Side-chain choices in a minibinder against a DUF6314 protein

The starting design is a 64-residue minibinder that lays a strand, a helix and a loop against its target, a DUF6314 domain-containing protein from Rhodobacterales. Every verdict on binding here comes from scoring the interface of a predicted structure, so neither structures nor outcomes are measured.

Target sequence: MTLQLADFTGLWTISRQIDDRRAASGQGAARLAGTCDFTLDSEGLMQEERGLLYMPGVDTPFEAARRYLWRAEGALITVFFDDGRYFHSFDPCQTHPEAYHDCTPDRYEVRYDFSKWPIWRARWRVIGPRKDYVSVTEYWRAPSGGAGLNGTAY

Starting design: SLVYYYGGAKIVVEPDPRDKTPVTPENEPDQRLLARVVLDMYSFELKFAKRMMPFLDKLVDYLQ

Co-folded model of the target and the binder:
């Protein structure tokens, strides 16, 4: 596996499940379905996630959006928040790279899985005095504009 | 607009500027809102109907 920053470019379909480890039994998981779009900027890629987020037991979703910046820094990809502050770094040549980010009192841990590229996963665990949840996002290429032949011959 | 703090985030809630629907007493629970959530580490935007306000803090916990 020899991924590099450019391999992430473009539009991805995402599915996310958020399992709150502190939630009462039988409450279910929050879910997000949407897209992740990596577009070129002056120094690398801008990641924009957009989707519908469904809370357990709530019938109306939230429309959610967030942005990160991705940069190649030597052998690593470094991810920044959209205001330029450091988030984490990982080695895209590893099949299952791990990273963390401390935002005291909380700790954010991620394990990526590139073993089935171009399908990939990011598993986040967030642990703090009031938080203990796992968020797993699966990414796969969004349908691009393939030929729309519906069986009609020309 | 409404400004408050939850879980270390600054939360700013305002009417969605792209929704021009006049607000009446009858449709107020369906009014579209935009929340910007700013933490020390990140920010994100949420759009939702006003009746969803009671769930916002819990959702912010999930979007950390």
């Amino acid at each position: 596996m020899t991924l590099q920053l450019a391999d992430f470019t473009g539009l991805w379909t995402i599915s996310r499940q958020i399992d709150d480890r502190r939630a009462a039994s039988g409450q279910g998981a929050a879910r997000l379905a949407g897209t992740c779009d990596f577009t070129l900027d002056s120094e690398g890629l801008m990641q924009e996630e957009r989707g519908l987020l469904y809370m357990p037991g709530v019938d109306t979703p939230f429309e959610a959006a967030r942005r990160y910046l991705w940069r190649a820094e030597g052998a690593l990809i470094t991810v920044f928040f959209d205001d330029g502050r450091y988030f984490h770094s990982f080695d895209p040549c590893q099949t299952h790279p791990e990273a963390y980010h401390d935002c005291t009192p909380d700790r954010y841990e991620v394990r990526y899985d590139f073993s089935k590229w171009p399908i990939w996963r990011a598993r986040w665990r967030v642990i703090g005095p009031r938080k203990d949840y796992v968020s797993v996002t699966e990414y796969w290429r969004a349908p691009s504009g393939g030929a729309g032949l519906n069986g009609t011959a020309y | 607009s409404l400004v408050y703090y939850y879980g270390g985030a600054k939360i700013v809630v305002e009417p969605d500027p792209r929704d021009k629907t006049p607000v009446t007493p009858e449709n107020e629970p369906d009014q579209r809102l935009l929340a910007r959530v700013v933490l020390d580490m990140y920010s994100f935007e949420l759009k939702f109907a006003k009746r969803m306000m009671p769930f916002l803090d819990k959702l912010v916990d999930y979007l950390q």

The binder's fourth strand pairs with a target strand, with backbone hydrogen bonds from binder E45 and K47 to target A65 and E63. In the preceding loop, binder M41 rests against target F81, H101 and C103. The binder's second helix covers a greasy patch formed by target L53, M55, V58 and F62, and its terminal Q64 reaches target Y108, K131 and Y133. Each mutant is made from, and compared with, the current lead, which at first is this design.

What happens with E45M, which trades an acid in the binder's fourth strand for a flexible, nonpolar side chain? Predicted affinity decreases sharply. E45 pairs with target A65 through its backbone, whereas the mutant cannot be placed reliably on the target. Methionine has the same backbone groups to offer, so that contact does not explain the loss.

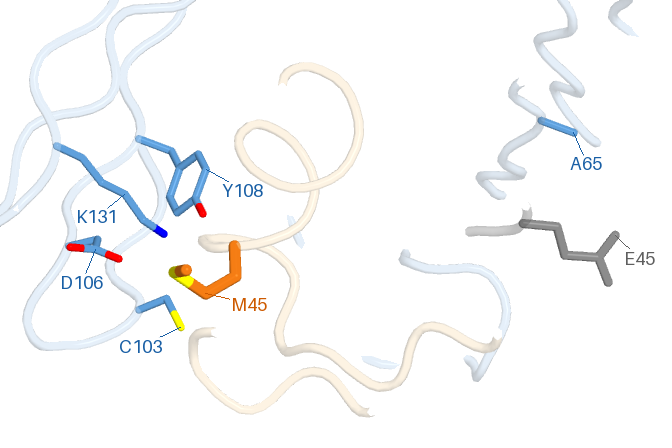
E45M is overlaid on the earlier design's pose, with the old side chain gray, the new one orange, and target A65, C103, D106, Y108 and K131 blue. The close-ups each come from a single predicted structure, whose polar contacts are dashed; the description keeps to bonds found in a majority of the models.

How does an aromatic ring fare at the same position, in E45F? This mutant also ranks far worse, and no trustworthy arrangement of the complex emerges. Phenylalanine is generally comfortable in strands, so a taste for strand geometry seems insufficient to preserve the pairing with target A65.

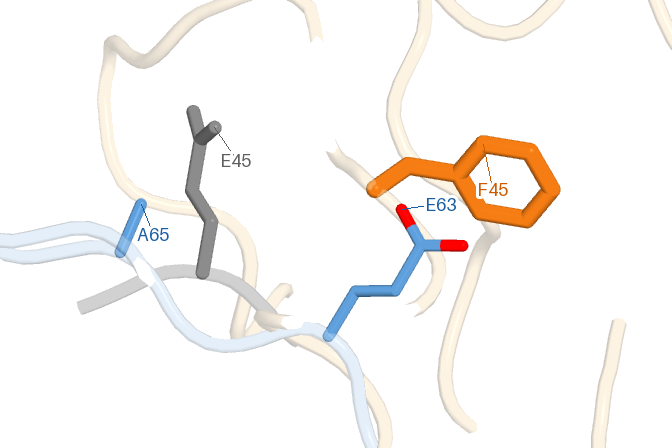
E45F is superimposed on the earlier design's pose, beside target E63 and A65.

What if a side chain in the binder's loop is removed altogether, as in Y42G? The mutant is predicted to bind far better and becomes the current lead. Tyrosine leans on target F81, while glycine only grazes target R66, F81 and R85. The gains appear next door, where binder M41 adds a backbone hydrogen bond to target R66 and packing against target F87. Glycine may give the loop the room or flexibility to seat that methionine more fully.

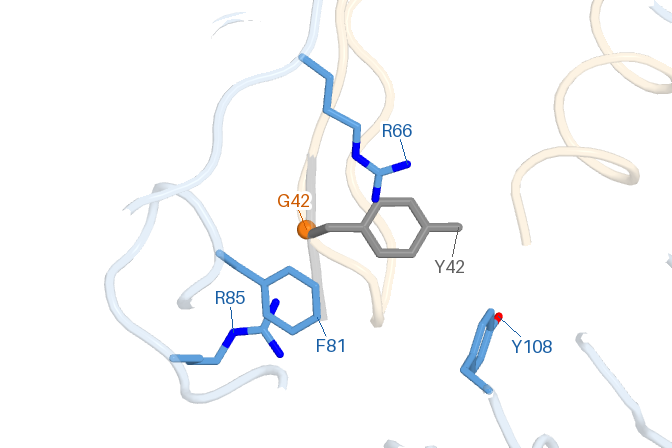
Y42G is shown with target R66, F81, R85 and Y108.

Does the nearby loop substitution D40A make a difference? Predicted affinity hardly moves, and the current lead stays. Alanine keeps the backbone hydrogen bond to target R85 but gives up the aspartate's contact with target C103, and binder Q64 slips off target K131. The useful part of this residue appears to be its backbone.

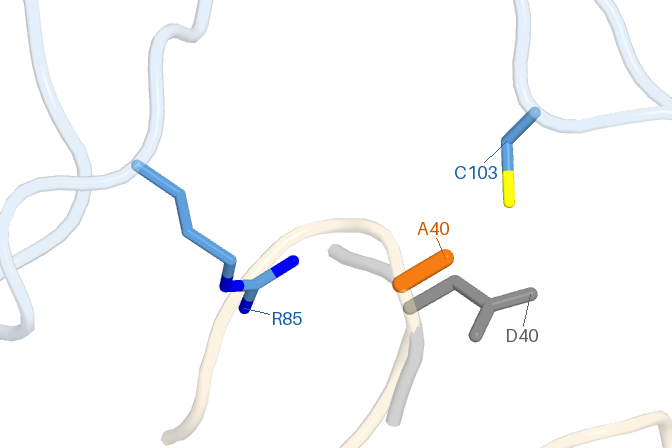
D40A appears beside target R85 and C103.

What does L46E do in the middle of the binder's fourth strand? It is far inferior by the score. Leucine lies against target F62 and A64, and with glutamate the binder has no dependable placement. The likely cost is that of pulling a charge out of water onto a nonpolar surface.

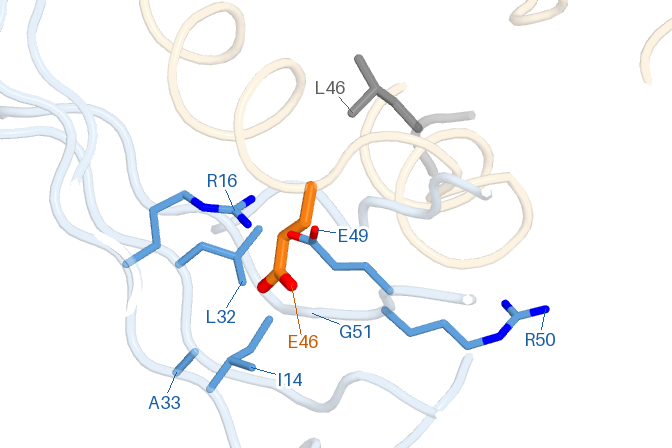
L46E is laid over the earlier design's pose, with target I14, R16, L32, A33, E49, R50 and G51.

Near the end of the binder's second helix, how does Y62R compare? It ranks about level and is not kept. Tyrosine touches target D20, A30 and M55 and makes a backbone hydrogen bond to target Y133. Arginine retains only the contact with target M55, and binder Q64 stops resting on target K131, suggesting that the lost contacts carry little weight.

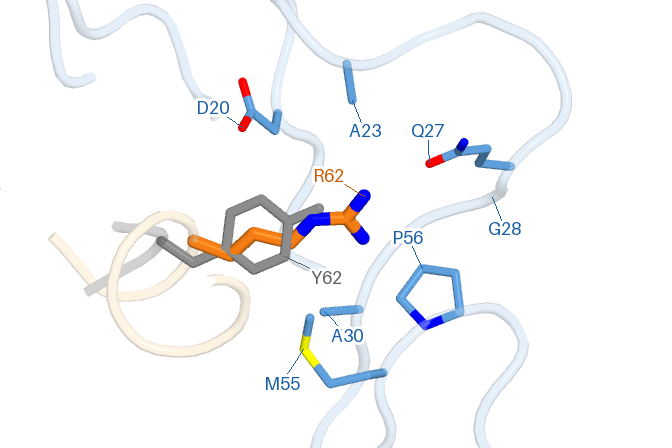
Y62R is drawn among target residues including D20, A23, A30 and M55.

And one position along, what comes of L63M? Predicted affinity increases, and this substitution joins Y42G in the current lead. Leucine merely brushes target R66 and Y133, whereas methionine settles against target A64 and makes a backbone hydrogen bond to target R66. Binder Y62 gains a hydrogen bond to target D20, and binder Q64 exchanges its packing on target K131 for a backbone hydrogen bond to target R66. A longer, unbranched side chain plausibly lets the helix end fit more closely.

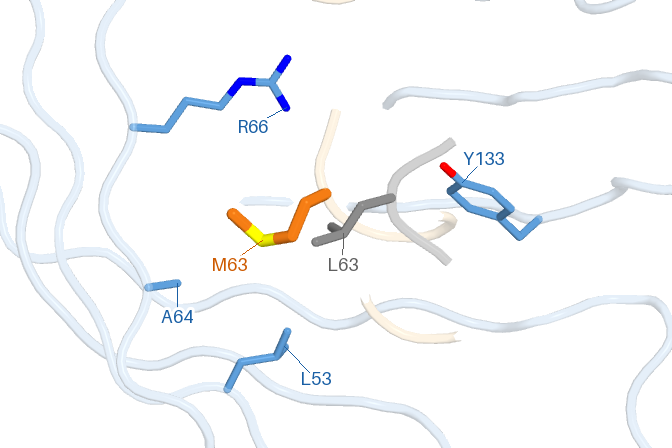
L63M is shown with target L53, A64, R66 and Y133.

What follows when M52W puts a large ring early in that helix? The mutant is predicted to bind much worse. Methionine fits against target V58, T60 and F62, and tryptophan still reaches them, now hydrogen bonding to T60. Elsewhere, however, binder F55 leaves target F62, and binder R51 and Q64 lose their hydrogen bonds to target T60 and R66. The bulky ring seems to be accommodated at the expense of the rest of the helix.

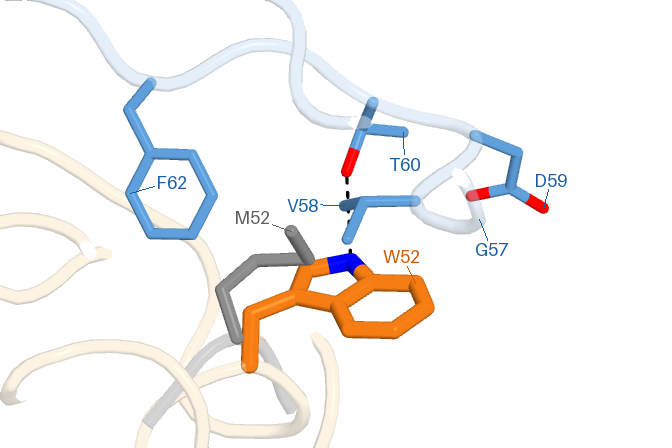
M52W appears with target G57, V58, D59, T60 and F62.

Back on the binder's fourth strand, what is the effect of trimming a ring with F44A? The ranking is essentially unchanged, and F44 stays. Alanine contacts target R66 as phenylalanine does, while binder Y6 picks up target R130 and binder S43 gains a backbone hydrogen bond to target R66. Either the ring adds little or the new contacts offset its removal.

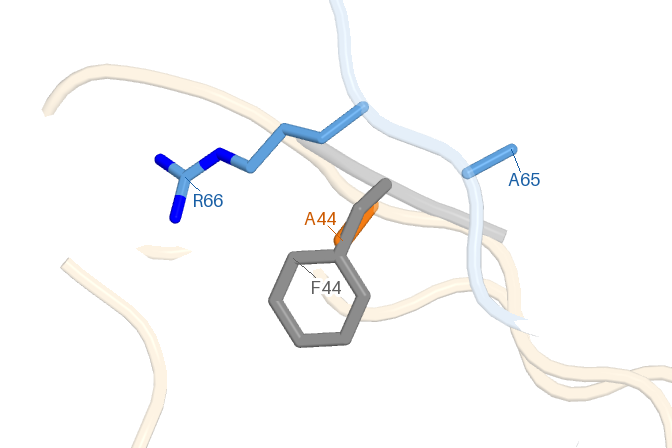
F44A is drawn next to target A65 and R66.

Does it matter which positive side chain the strand carries, as K47R asks? The mutant is neither superior nor inferior by the score, and is set aside. Both residues pair backbones with target E63 and lie against it. Binder R18 also comes near the like-charged target R50, with no evident net penalty.

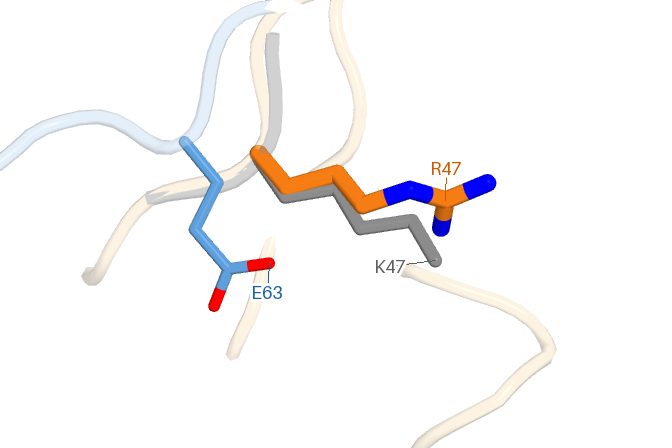
K47R is shown beside target E63.

How about Y62N, which puts a small amide in the helix? Predicted binding holds about steady, leaving the current lead in place. Tyrosine by now touches target I18, D20, A30, M55 and Y133 and hydrogen bonds to D20. Asparagine only skims target D20, M55 and Y133, and binder Q64 loses its backbone bond to target R66. A residue can evidently touch a broad surface without being essential.

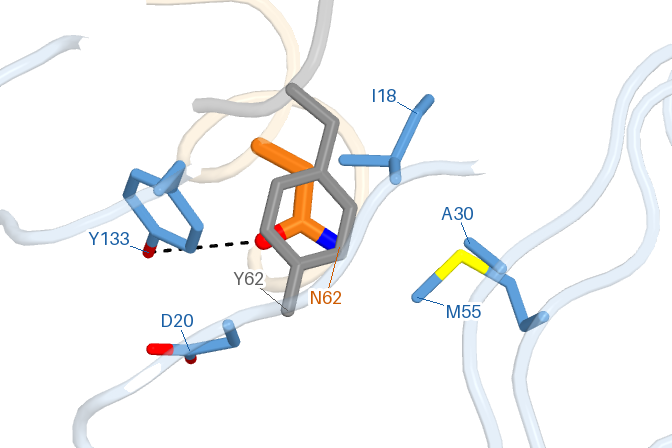
Y62N appears with target I18, D20, A30, M55 and Y133.

What of F55M, midway along the same helix? It ranks alongside the current lead and is not adopted. Phenylalanine covers target V58 and F62; the new methionine covers both and also reaches the target's own M55. Nonpolar bulk, aromatic or otherwise, appears to serve here.

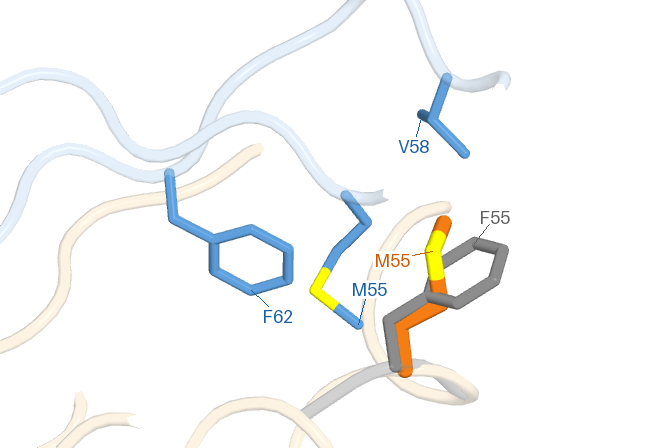
The binder's F55M is shown against target M55, V58 and F62.

What does adding a hydroxyl do at the end of the fourth strand, in F48Y? Predicted affinity decreases steeply. Phenylalanine sits against target F62, but tyrosine finds no lasting contact with the target. Binder M52 loses target V58, binder D40 loses target C103, and binder R51 shifts its hydrogen bond to the backbone of target T60. Binder R18 approaches target R50, and a new salt bridge from binder E45 to target R67 does not rescue the design. Perhaps the hydroxyl cannot fit the nonpolar contact and forces the interface to shift.

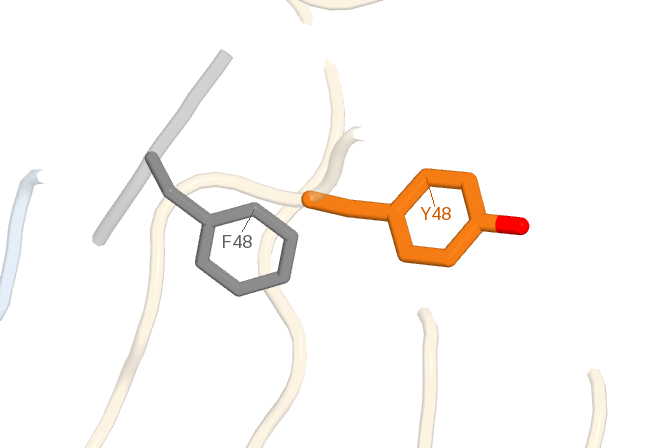
F48Y is shown with the old binder overlaid on the new pose and no target residue near enough to draw.

What if the strand gives up a positive charge through K47N? The mutant is predicted to bind about equally well, and lysine stays. Asparagine preserves both the pairing and the packing with target E63. Binder Q64 moves from target R66 to target K131 and Y133, while binder R51 and Y62 lose hydrogen bonds to target T60 and D20. The charge at position 47 seems dispensable, even opposite an acid.

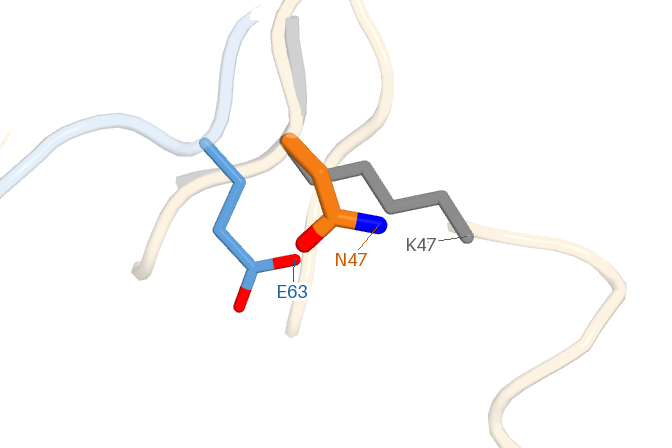
K47N is drawn with target E63.

How does the helix respond to M52F, with a smaller ring than tryptophan's? This mutant ranks much worse. Phenylalanine touches target V58, T60 and F62 just as methionine does, and binder Q64 gains a hydrogen bond to target K131. Yet the losses seen with tryptophan recur: binder R51 with target T60, binder F55 with target F62, and binder Q64 with target R66. The shared pattern suggests that a rigid ring here unsettles the helix where a pliable chain fits.

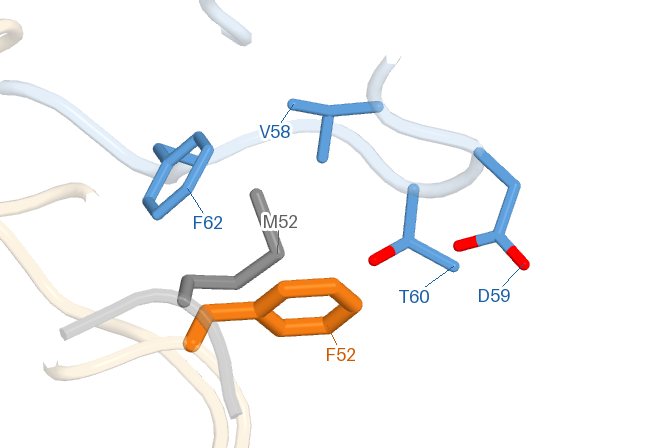
M52F appears beside target V58, D59, T60 and F62.

Now that the current lead carries M63, how does Y62R fare? Again predicted affinity is little changed, and tyrosine remains. This time arginine forms a salt bridge with target D20 and lies against target D20 and M55, giving up target I18, A30 and Y133. Since asparagine also ranks level, a tolerant position is a simpler reading than compensation by the salt bridge.

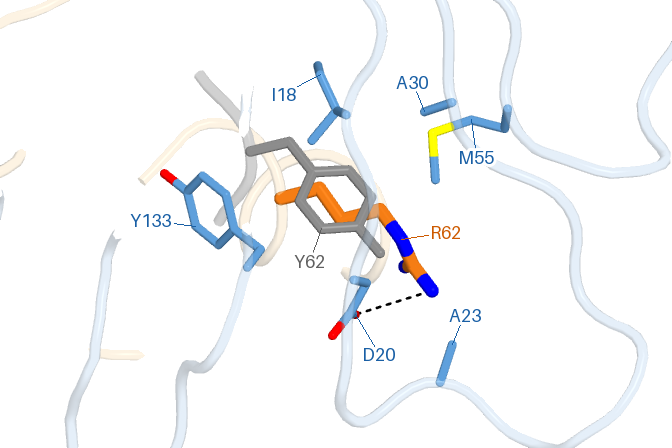
Y62R is shown with target I18, D20, A23, A30, M55 and Y133.

What happens when E45D keeps the strand's negative charge but shortens its reach? The result is far inferior by the score. In place of the pairing with target A65, there is once more no reliable model of the complex. Charge alone therefore seems insufficient. Aspartate suits strands poorly, but that cannot account for methionine and phenylalanine, and the contacts leave the preference for glutamate unexplained.

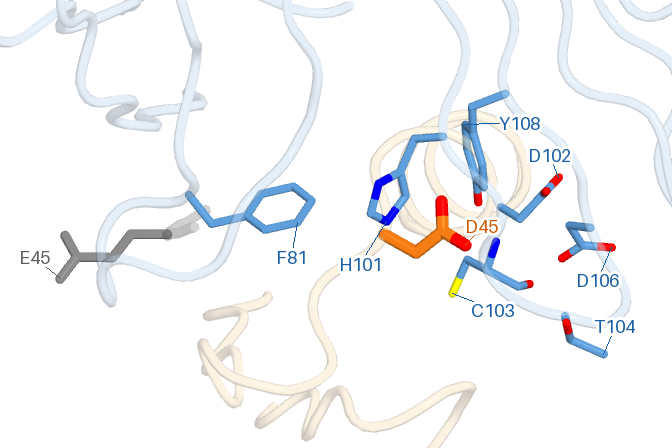
E45D is overlaid on the earlier design's pose, with target residues including F81, H101, C103 and Y108.

In the binder's loop, what does the small polar side chain of L39S bring? The mutant is predicted to bind better and takes over as the current lead. Leucine scarcely meets target R85, whereas serine makes a backbone hydrogen bond to it. Binder L56 gains packing against target F62, as does binder M63 against target R66, and binder Q64 moves its backbone bond from target R66 to Y133. Binder D40 and M52 let go of target C103 and V58. The smaller residue may allow the loop to approach differently, with adjustments spreading across the interface.

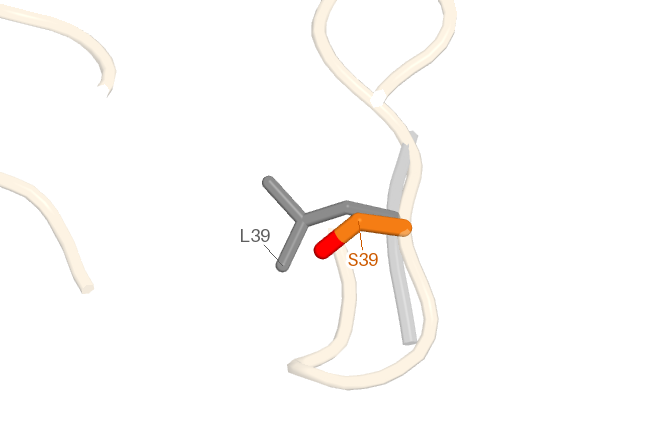
L39S is shown with no target residue close enough to be drawn.

With S39 in place, what does K47R do? It ranks about the same, so the current lead stands. Arginine maintains lysine's backbone pairing and packing with target E63, while binder R32 loses its salt bridge to that residue. This again suggests that the backbone matters most at position 47.

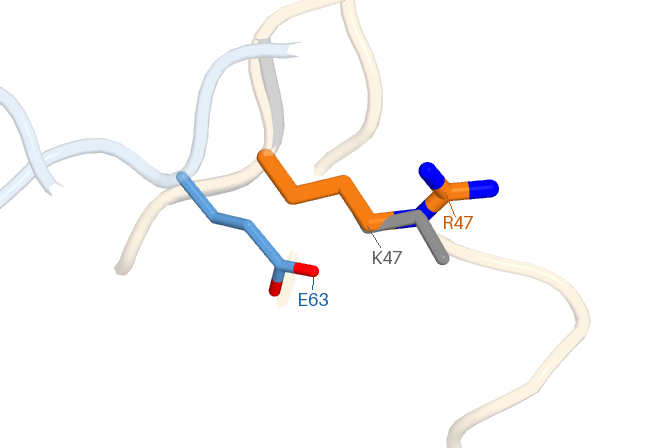
K47R appears next to target E63.

The best design of the series is Y42G+L63M+L39S, which is predicted to bind far better than the start and has a confidently modelled interface.

Its sequence: SLVYYYGGAKIVVEPDPRDKTPVTPENEPDQRLLARVVSDMGSFELKFAKRMMPFLDKLVDYMQ

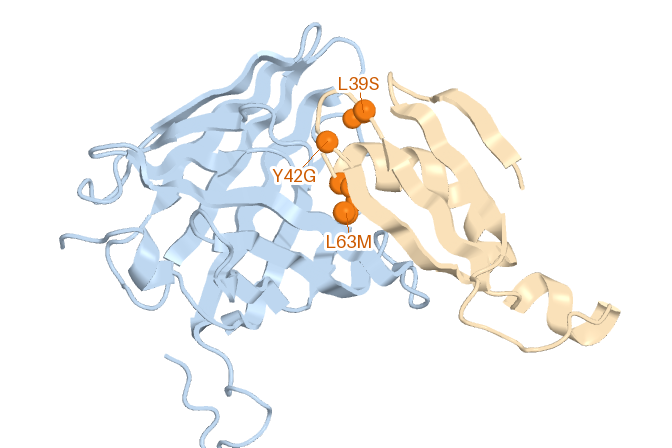
The whole final complex is shown with the target pale blue, the binder pale orange, and the side chains that differ from the start as orange spheres.

So what does this target want from a binder? The predictions favor a strand paired with target E63 and A65, together with nonpolar cover around target F62. On the binder, that means leucine at 46, phenylalanine at 48 and flexible methionine at 52, with either phenylalanine or methionine at 55. They also favor glutamate at 45 over every alternative tried, for reasons the contacts do not reveal.

In the binder's loop, the predictions favor small residues, serine at 39 and glycine at 42, with backbone hydrogen bonds to target R85 and with binder M41 nestled among target F81, F87, H101, C103 and Y108. At the helix end they prefer methionine at 63, against target L53, A64 and R66. Binder positions 40, 44, 47 and 62 tolerate the substitutions tried. The changes to avoid, by these predictions, are replacing the glutamate at 45, placing an acid at 46, adding a hydroxyl to the ring at 48, and putting an aromatic ring at 52.